Mutating a minibinder against the copper chaperone PCu(A)C

Target, PCu(A)C from Pseudomonadota: MKTKTILTAAALALASALTHAHSFKVGDIDIGHPYARATGPGQPTGGGYLKLENKGRDDRLVSARAAVSASVELHSMTMEGDVMRMRQVEGVALPAGQTVELKPGGYHIMFVGLKAPLKDGDKFPMTLKFEKAGEVEVTVNVEAPKAGAAAEHKH

Starting binder, 63 residues: QSQVEAFWEFLEENEPELAARLRETLPGGSAEELLFDAYERDPERFNRLWDEGLARRRREAAQ

In silico complex, binder last:
Amino acid sequence: MKTKTILTAAALALASALTHAHSFKVGDIDIGHPYARATGPGQPTGGGYLKLENKGRDDRLVSARAAVSASVELHSMTMEGDVMRMRQVEGVALPAGQTVELKPGGYHIMFVGLKAPLKDGDKFPMTLKFEKAGEVEVTVNVEAPKAGAAAEHKH
Amino acid sequence: QSQVEAFWEFLEENEPELAARLRETLPGGSAEELLFDAYERDPERFNRLWDEGLARRRREAAQ
């Protein structure tokens, strides 16, 4: 009885670890699949992306830092009236119980002043700072840019 | 139709070497994907060109 229970708990823990290979946690915030797009030679800026599931109280992603670049900025695509704008923002609001995805064409991370190209398959640490939950280090995976979701943009 | 398509046309007319380079970096990419790639590479340059494209379109609409 107890031996089966222990083995079951261990199996569930291992399965959870395997299913969260690219996920991280700080307080009540789950951070999914941090990745960056590979960059070309001499490209000074790169993009980073991830998913933030906020299971806790209202919070805000306020900053990030990584050794791969001189600075890390938060950026967004917004509408100012009927005009599309992309610009740096001071933070990303994380309302209680909501999931916020940083993705191309929405909120995203910018690595400004890259020290070297980001190559497909590279990994690097990035620290995220949340107003309430605090700081957490994640591993960012560099992935080749892929065309693919464009069919949904023609409306 | 979209602001993305209008900007891409503006880019091809005014920065053809940049437009060609963008097509090379994301083969098969949509106008939207290429535009977000352009912003990611150089946000300040992108925003300047974006504003120039808007200003031109507004002048042409007003005659």

The site is mostly strands, with loops at its edges. The binder's helix 3 reaches from target R37 and Y49 to target H75 and M86, while helices 1 and 4 meet the target's D82–M86 stretch. Everything said here about binding comes from computed structures, with nothing measured. Each mutant is built on the best design so far, "the reference", and residues are the binder's unless marked as the target's.

Given E32Q and R45E, the mutant is expected to bind less well than the reference. Neither E32 (helix 3) nor R45 (helix 4) steadily touches the target, and the mutant has no reliable pose, so contacts don't explain the loss.

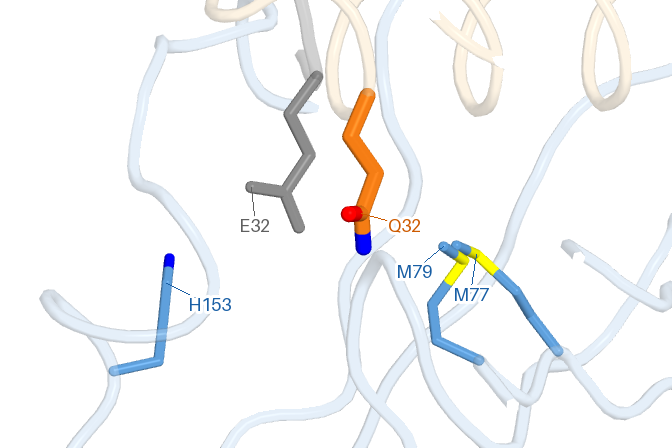
E32Q near target M77, M79 and H153, with the old side chain gray, the new one orange and target residues blue. Dashes in these pictures mark polar contacts in a single prediction; the description keeps to bonds found in a majority of the models.

For the R41M and F46D mutant, predicted binding strength shrinks sharply. R41 in helix 3 hydrogen-bonds to target Q43, and F46 in helix 4 rests on target M86. The mutant cannot be placed confidently. A carboxylate is a poor partner for methionine, but either mutation could be responsible.

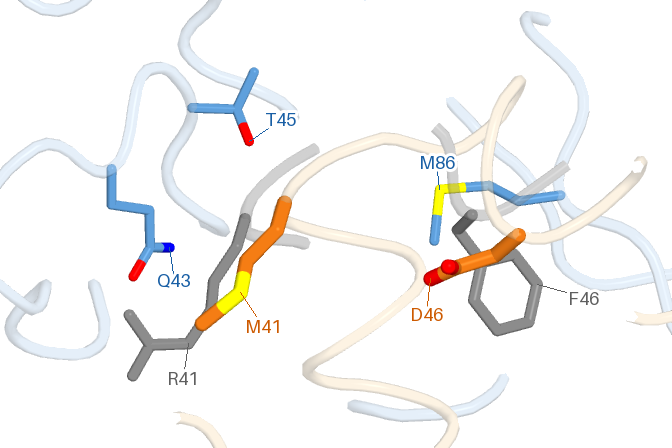
R41M and F46D with target Q43, T45 and M86.

It would seem that E32Q alone leaves predicted affinity about where it was. The now neutral side chain meets target M77, while Q3 loses its hydrogen bonds to the target backbone. These shifts may offset each other, and the reference stays.

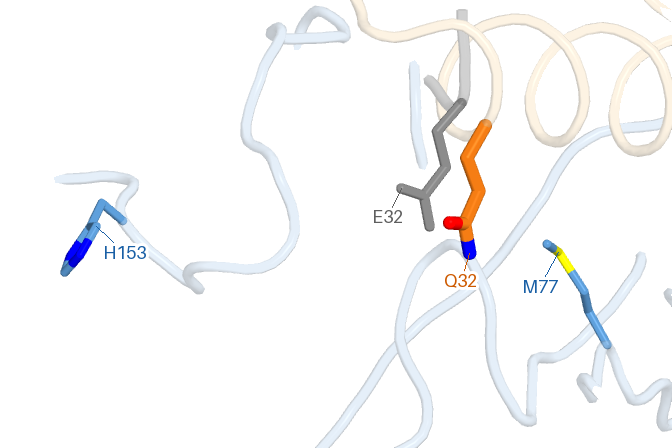
E32Q with target M77 and H153.

The binder with Q1M is predicted to be a comparable hit to the reference, and is not kept. Neither side chain at this terminal position holds a target contact.

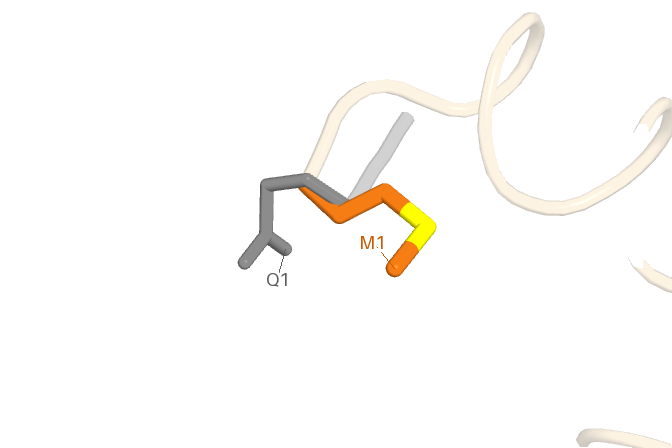
Q1M, with no target residue close enough to draw.

L35V with F46E probably leaves the binder attached less tightly, as modelled. L35 in helix 3 and F46 both lie against target M86, and no convincing pose emerges without them. An acid at 46 is again a suspect, though again not tested alone.

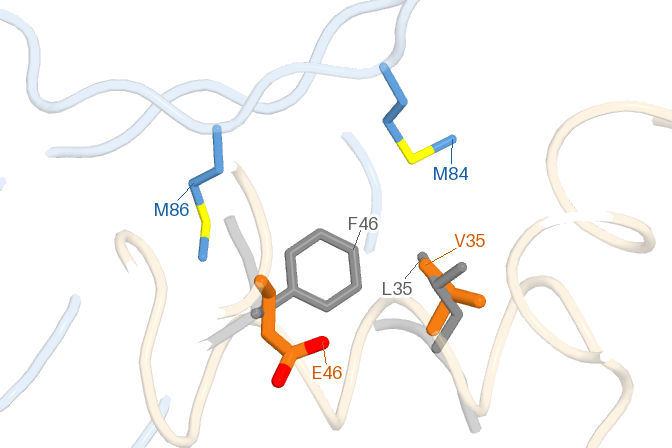
L35V and F46E with target M84 and M86.

Given L26M and W50Y, binding is expected to fall short of the reference. Loop residue L26 nestles against target P145, K146 and A147, while W50 in helix 4 covers target M84 and hydrogen-bonds to its backbone. The mutant's placement is uncertain. Tyrosine may not reproduce the indole's geometry, or methionine may fit the target loop less well.

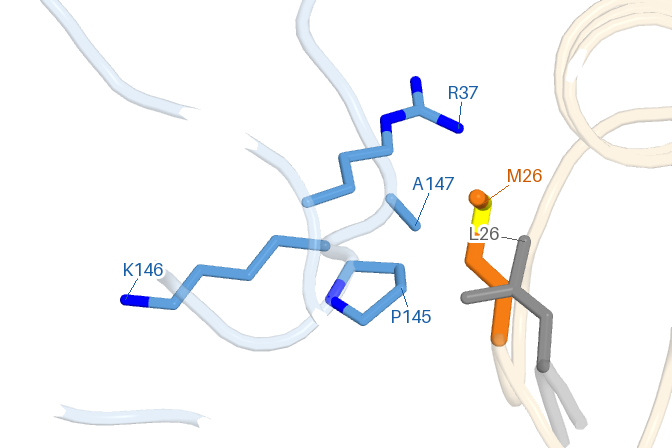
L26M with target R37, P145, K146 and A147.

For the S30T mutant, computed binding strength persists, and the reference is unchanged. This loop position has no steady target contact with or without the extra methyl group.

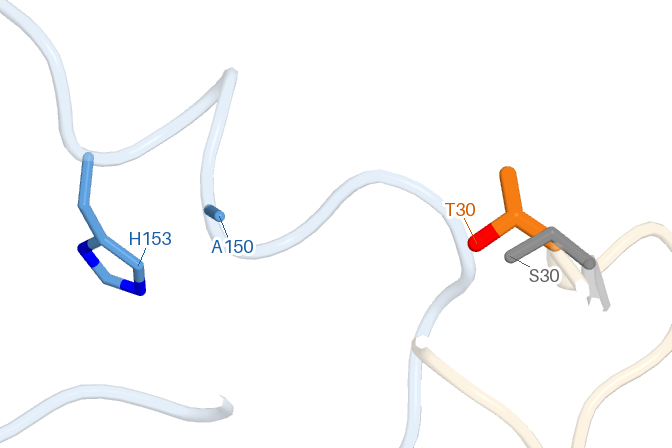
S30T with target A150 and H153.

It would seem that D37Y with R41S leaves predicted affinity roughly level, so neither is kept. In helix 3, Y37 trades a salt bridge to target R37 for packing against target R37 and P145. S41 still hydrogen-bonds to target Q43, and its backbone bonds to target T45. Apparently neither original charge is indispensable in this combination.

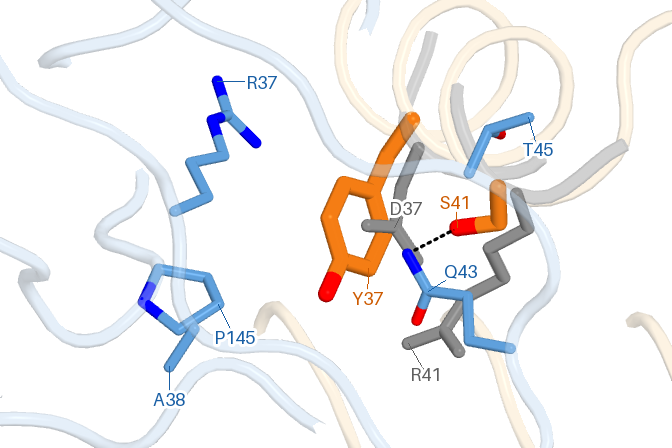
R41S and D37Y with target R37, Q43, T45 and P145.

The binder with R45E alone is predicted to be a stronger hit, and becomes the reference. Position 45 still makes no steady contact, but L35 now meets target M84 and D42 meets target P44. The charge reversal may act indirectly, by adjusting how the helices sit. Its earlier loss alongside E32Q warns that effects need not add up.

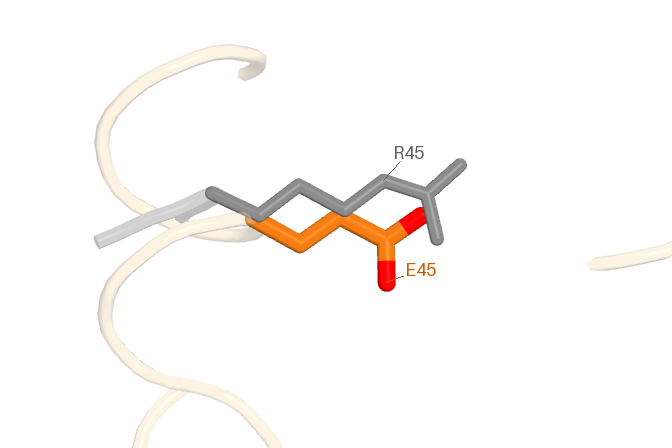
R45E, with no target residue close enough to draw.

V4P with D37L probably tightens modelled binding, and both are carried forward. V4, near the start of helix 1 where proline is often tolerated, has no steady contact, whereas P4 leans on target M84. L37 gives up the salt bridge and only grazes target R37. Several hydrogen bonds to the target backbone go, but F36 gains packing against target Y49 and H108. Better nonpolar contact may outweigh the polar losses, though the credit cannot be divided.

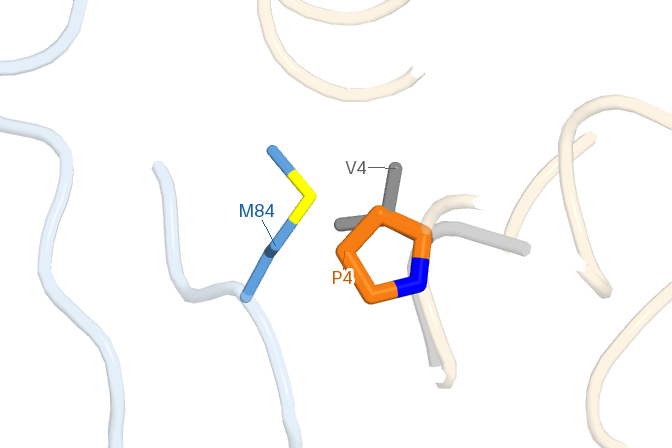
V4P with target M84.

Given F36L and R41M, the mutant is expected to bind far less well than the reference. F36 in helix 3 sits among target Y49, M77, M86, P104, G105 and H108, and R41 contacts target Q43 and T45. No dependable pose remains. Leucine may be too small to replace the ring, but R41M also appears in an earlier large loss.

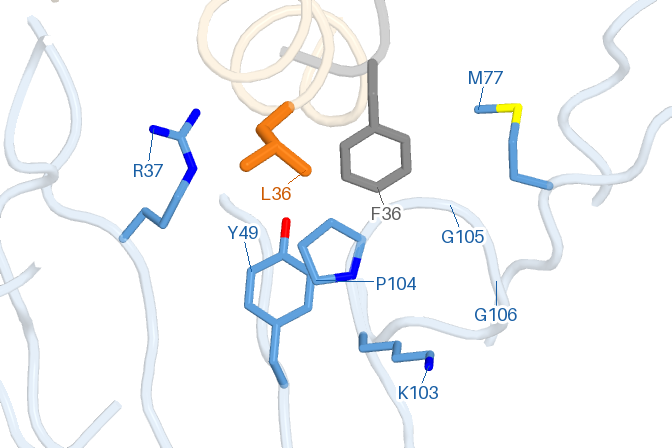
F36L with target Y49, M77, P104 and G105.

For the N14H mutant, predicted binding holds about steady, and the reference stays. This helix 1 position is off the interface before and after, and a new contact between Y39 and target H75 brings no clear benefit.

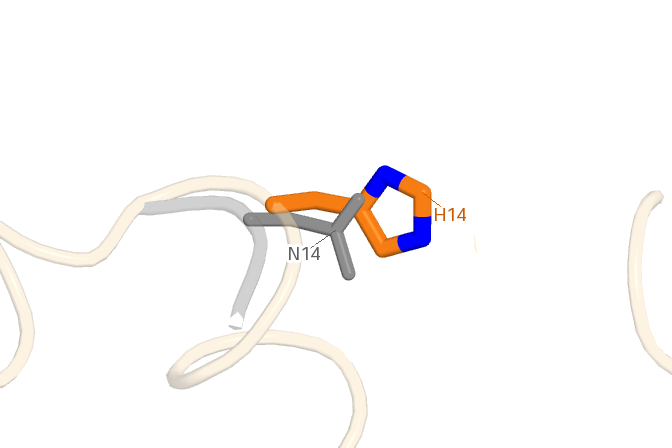
N14H, with no target residue close enough to draw.

It would seem that E40Q with R41Q leaves predicted affinity much lower. E40 in helix 3 forms a salt bridge with target R37 and a hydrogen bond with target Y49, while R41 lies against target Q43. The mutant finds no trustworthy pose. Glutamine can hydrogen-bond but cannot form that salt bridge, a plausible cause, although R41Q may contribute.

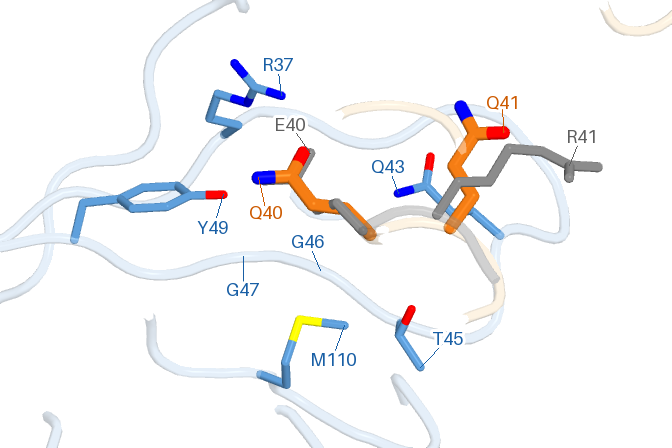
E40Q and R41Q laid onto the reference pose, with target R37, Q43, T45 and Y49.

The binder with F36E and Y39I is predicted to be a far weaker hit. F36 occupies a largely uncharged patch, and Y39, a turn along helix 3, hydrogen-bonds to target H75 and touches target M86 and M110. With both rings gone, the complex is poorly defined. Burying a charge and losing the hydroxyl could each be costly.

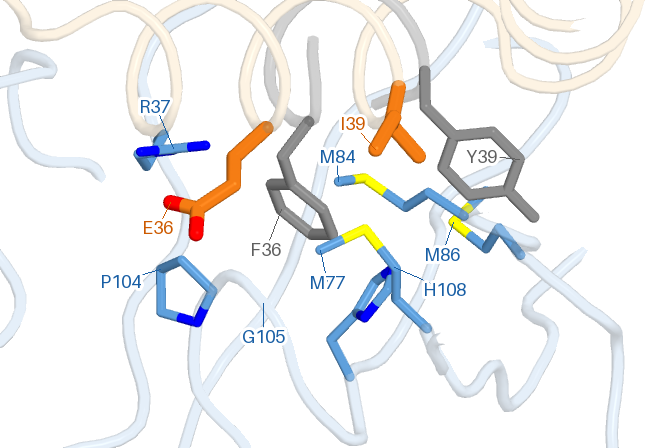
F36E and Y39I with target M77, M86, P104 and H108.

L26F probably leaves modelled binding much looser. Leucine contacts target P145, K146 and A147, but phenylalanine keeps only the latter two. T25 also leaves target P145 and P4 leaves target M84, although some polar contacts return elsewhere. The bulky ring seems to fit this loop poorly and shift the binder.

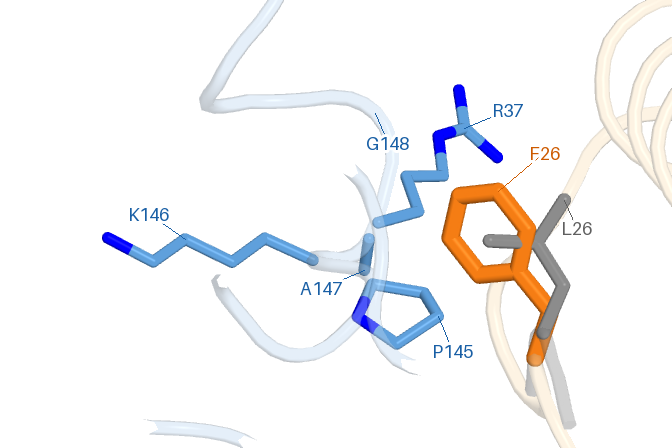
L26F with target P145, K146, A147 and G148.

Given Q3L and Y39L, the mutant is expected to trail the reference in binding. In helix 1, L3 keeps target D82 but loses target V83. L39 cannot hydrogen-bond to target H75, and it lies along target M84–M86 without reaching target M110. That suggests tyrosine's length and hydroxyl matter, though Y39L is not isolated.

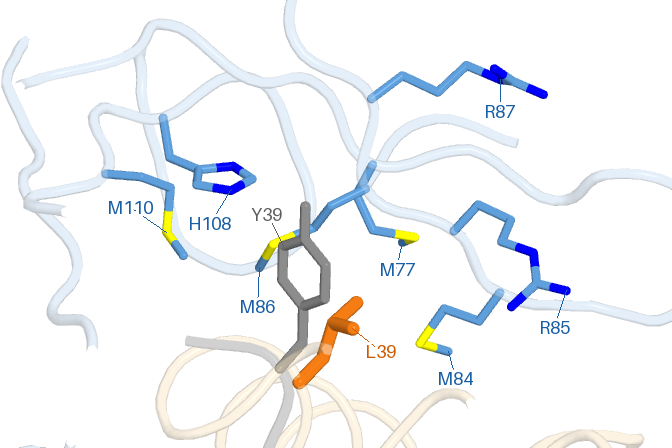
Y39L with target M84, R85, M86 and M110.

For the E32Q and L35V mutant, predicted binding strength grows, giving a new reference. Position 32 still has no steady contact, and V35 drops leucine's contact with target M84. However, Q3, Y39 and W50 regain hydrogen bonds to the backbone of target D82, M86 and M84, respectively. The pair may let the binder settle better along that stretch. Both mutations appear in earlier losers, so context seems to matter.

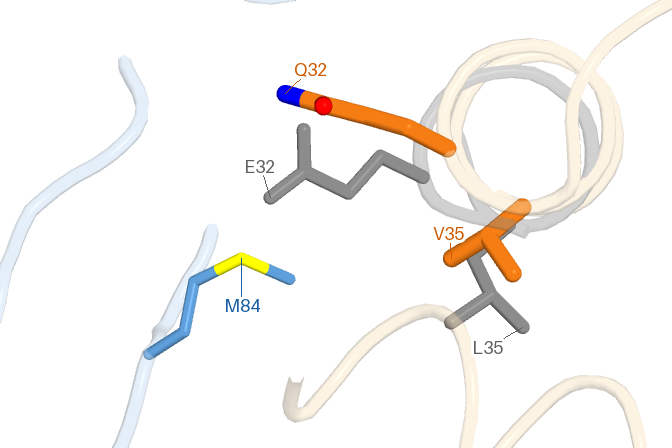
L35V and E32Q with target M84.

It would seem that N47I leaves computed affinity far lower. N47 in helix 4 only brushes target M86, whereas I47 meets target A38, T39 and G40 with the binder in a different pose. A branched hydrophobic group may disturb the original fit or favor a competing one.

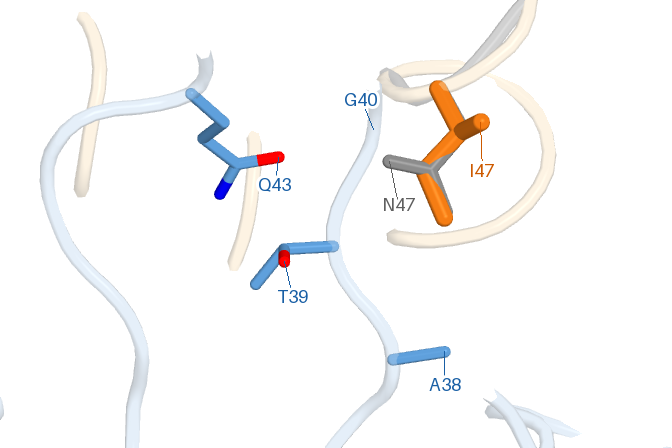
N47I, with the old binder laid onto the new pose, beside target A38, T39, G40 and Q43.

The binder with N47G is predicted to be a much weaker hit. It has no well-defined pose, which asparagine's light touch on target M86 hardly explains. Glycine and isoleucine both fare badly, so asparagine's size and polarity may suit this spot, where it hydrogen-bonds to the backbone of target M86 in the starting design.

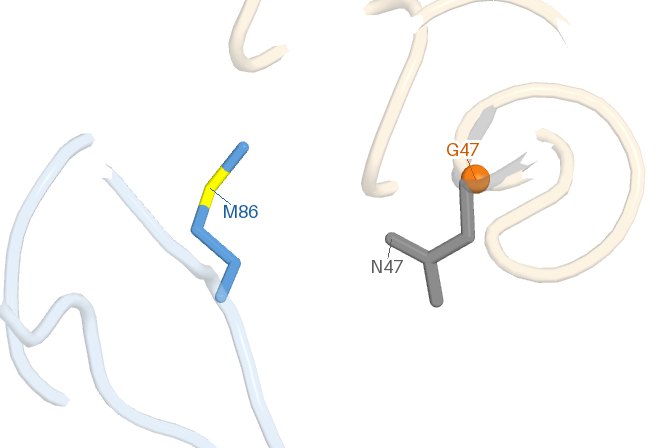
N47G laid onto the reference pose, with target M86.

The best design carries V4P, E32Q, L35V, D37L and R45E. It has a confidently modelled interface and is predicted to bind far better than the start: QSQPEAFWEFLEENEPELAARLRETLPGGSAQELVFLAYERDPEEFNRLWDEGLARRRREAAQ

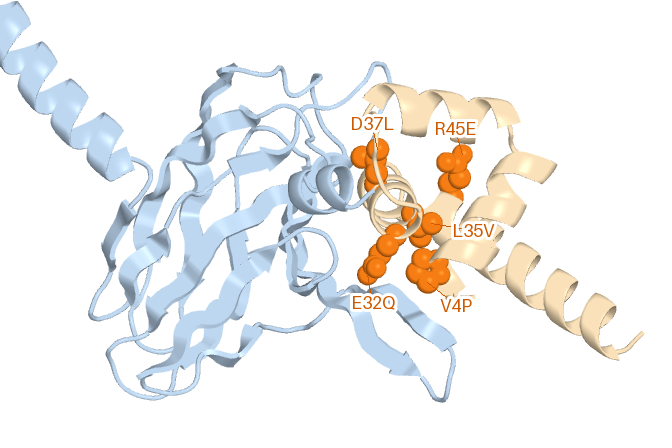
The whole final complex, with the target pale blue, the binder pale orange and side chains that differ from the start as orange spheres.

For this target, the predictions favor aromatic side chains over its methionine-rich surface: F36 against target Y49, M86 and H108, F46 on target M86, and Y39 and W50, which combine packing with hydrogen bonds. They also favor an acid at 40 facing target R37, and hydrogen bonds from Q3, Y39 and W50 to the backbone of target D82–M86. The mutants supporting these preferences are all doubles, so individual contributions are inferred. Single mutants argue more directly for keeping leucine at 26 and asparagine at 47.

The predicted gains come from around that core, with glutamate at 45, proline at 4 paired with leucine at 37, and glutamine at 32 paired with valine at 35. The predictions disfavor phenylalanine at 26, isoleucine or glycine at 47, and combinations that put acids at 36 or 46, remove the ring at 36 or 39, neutralize 40 or place methionine at 41.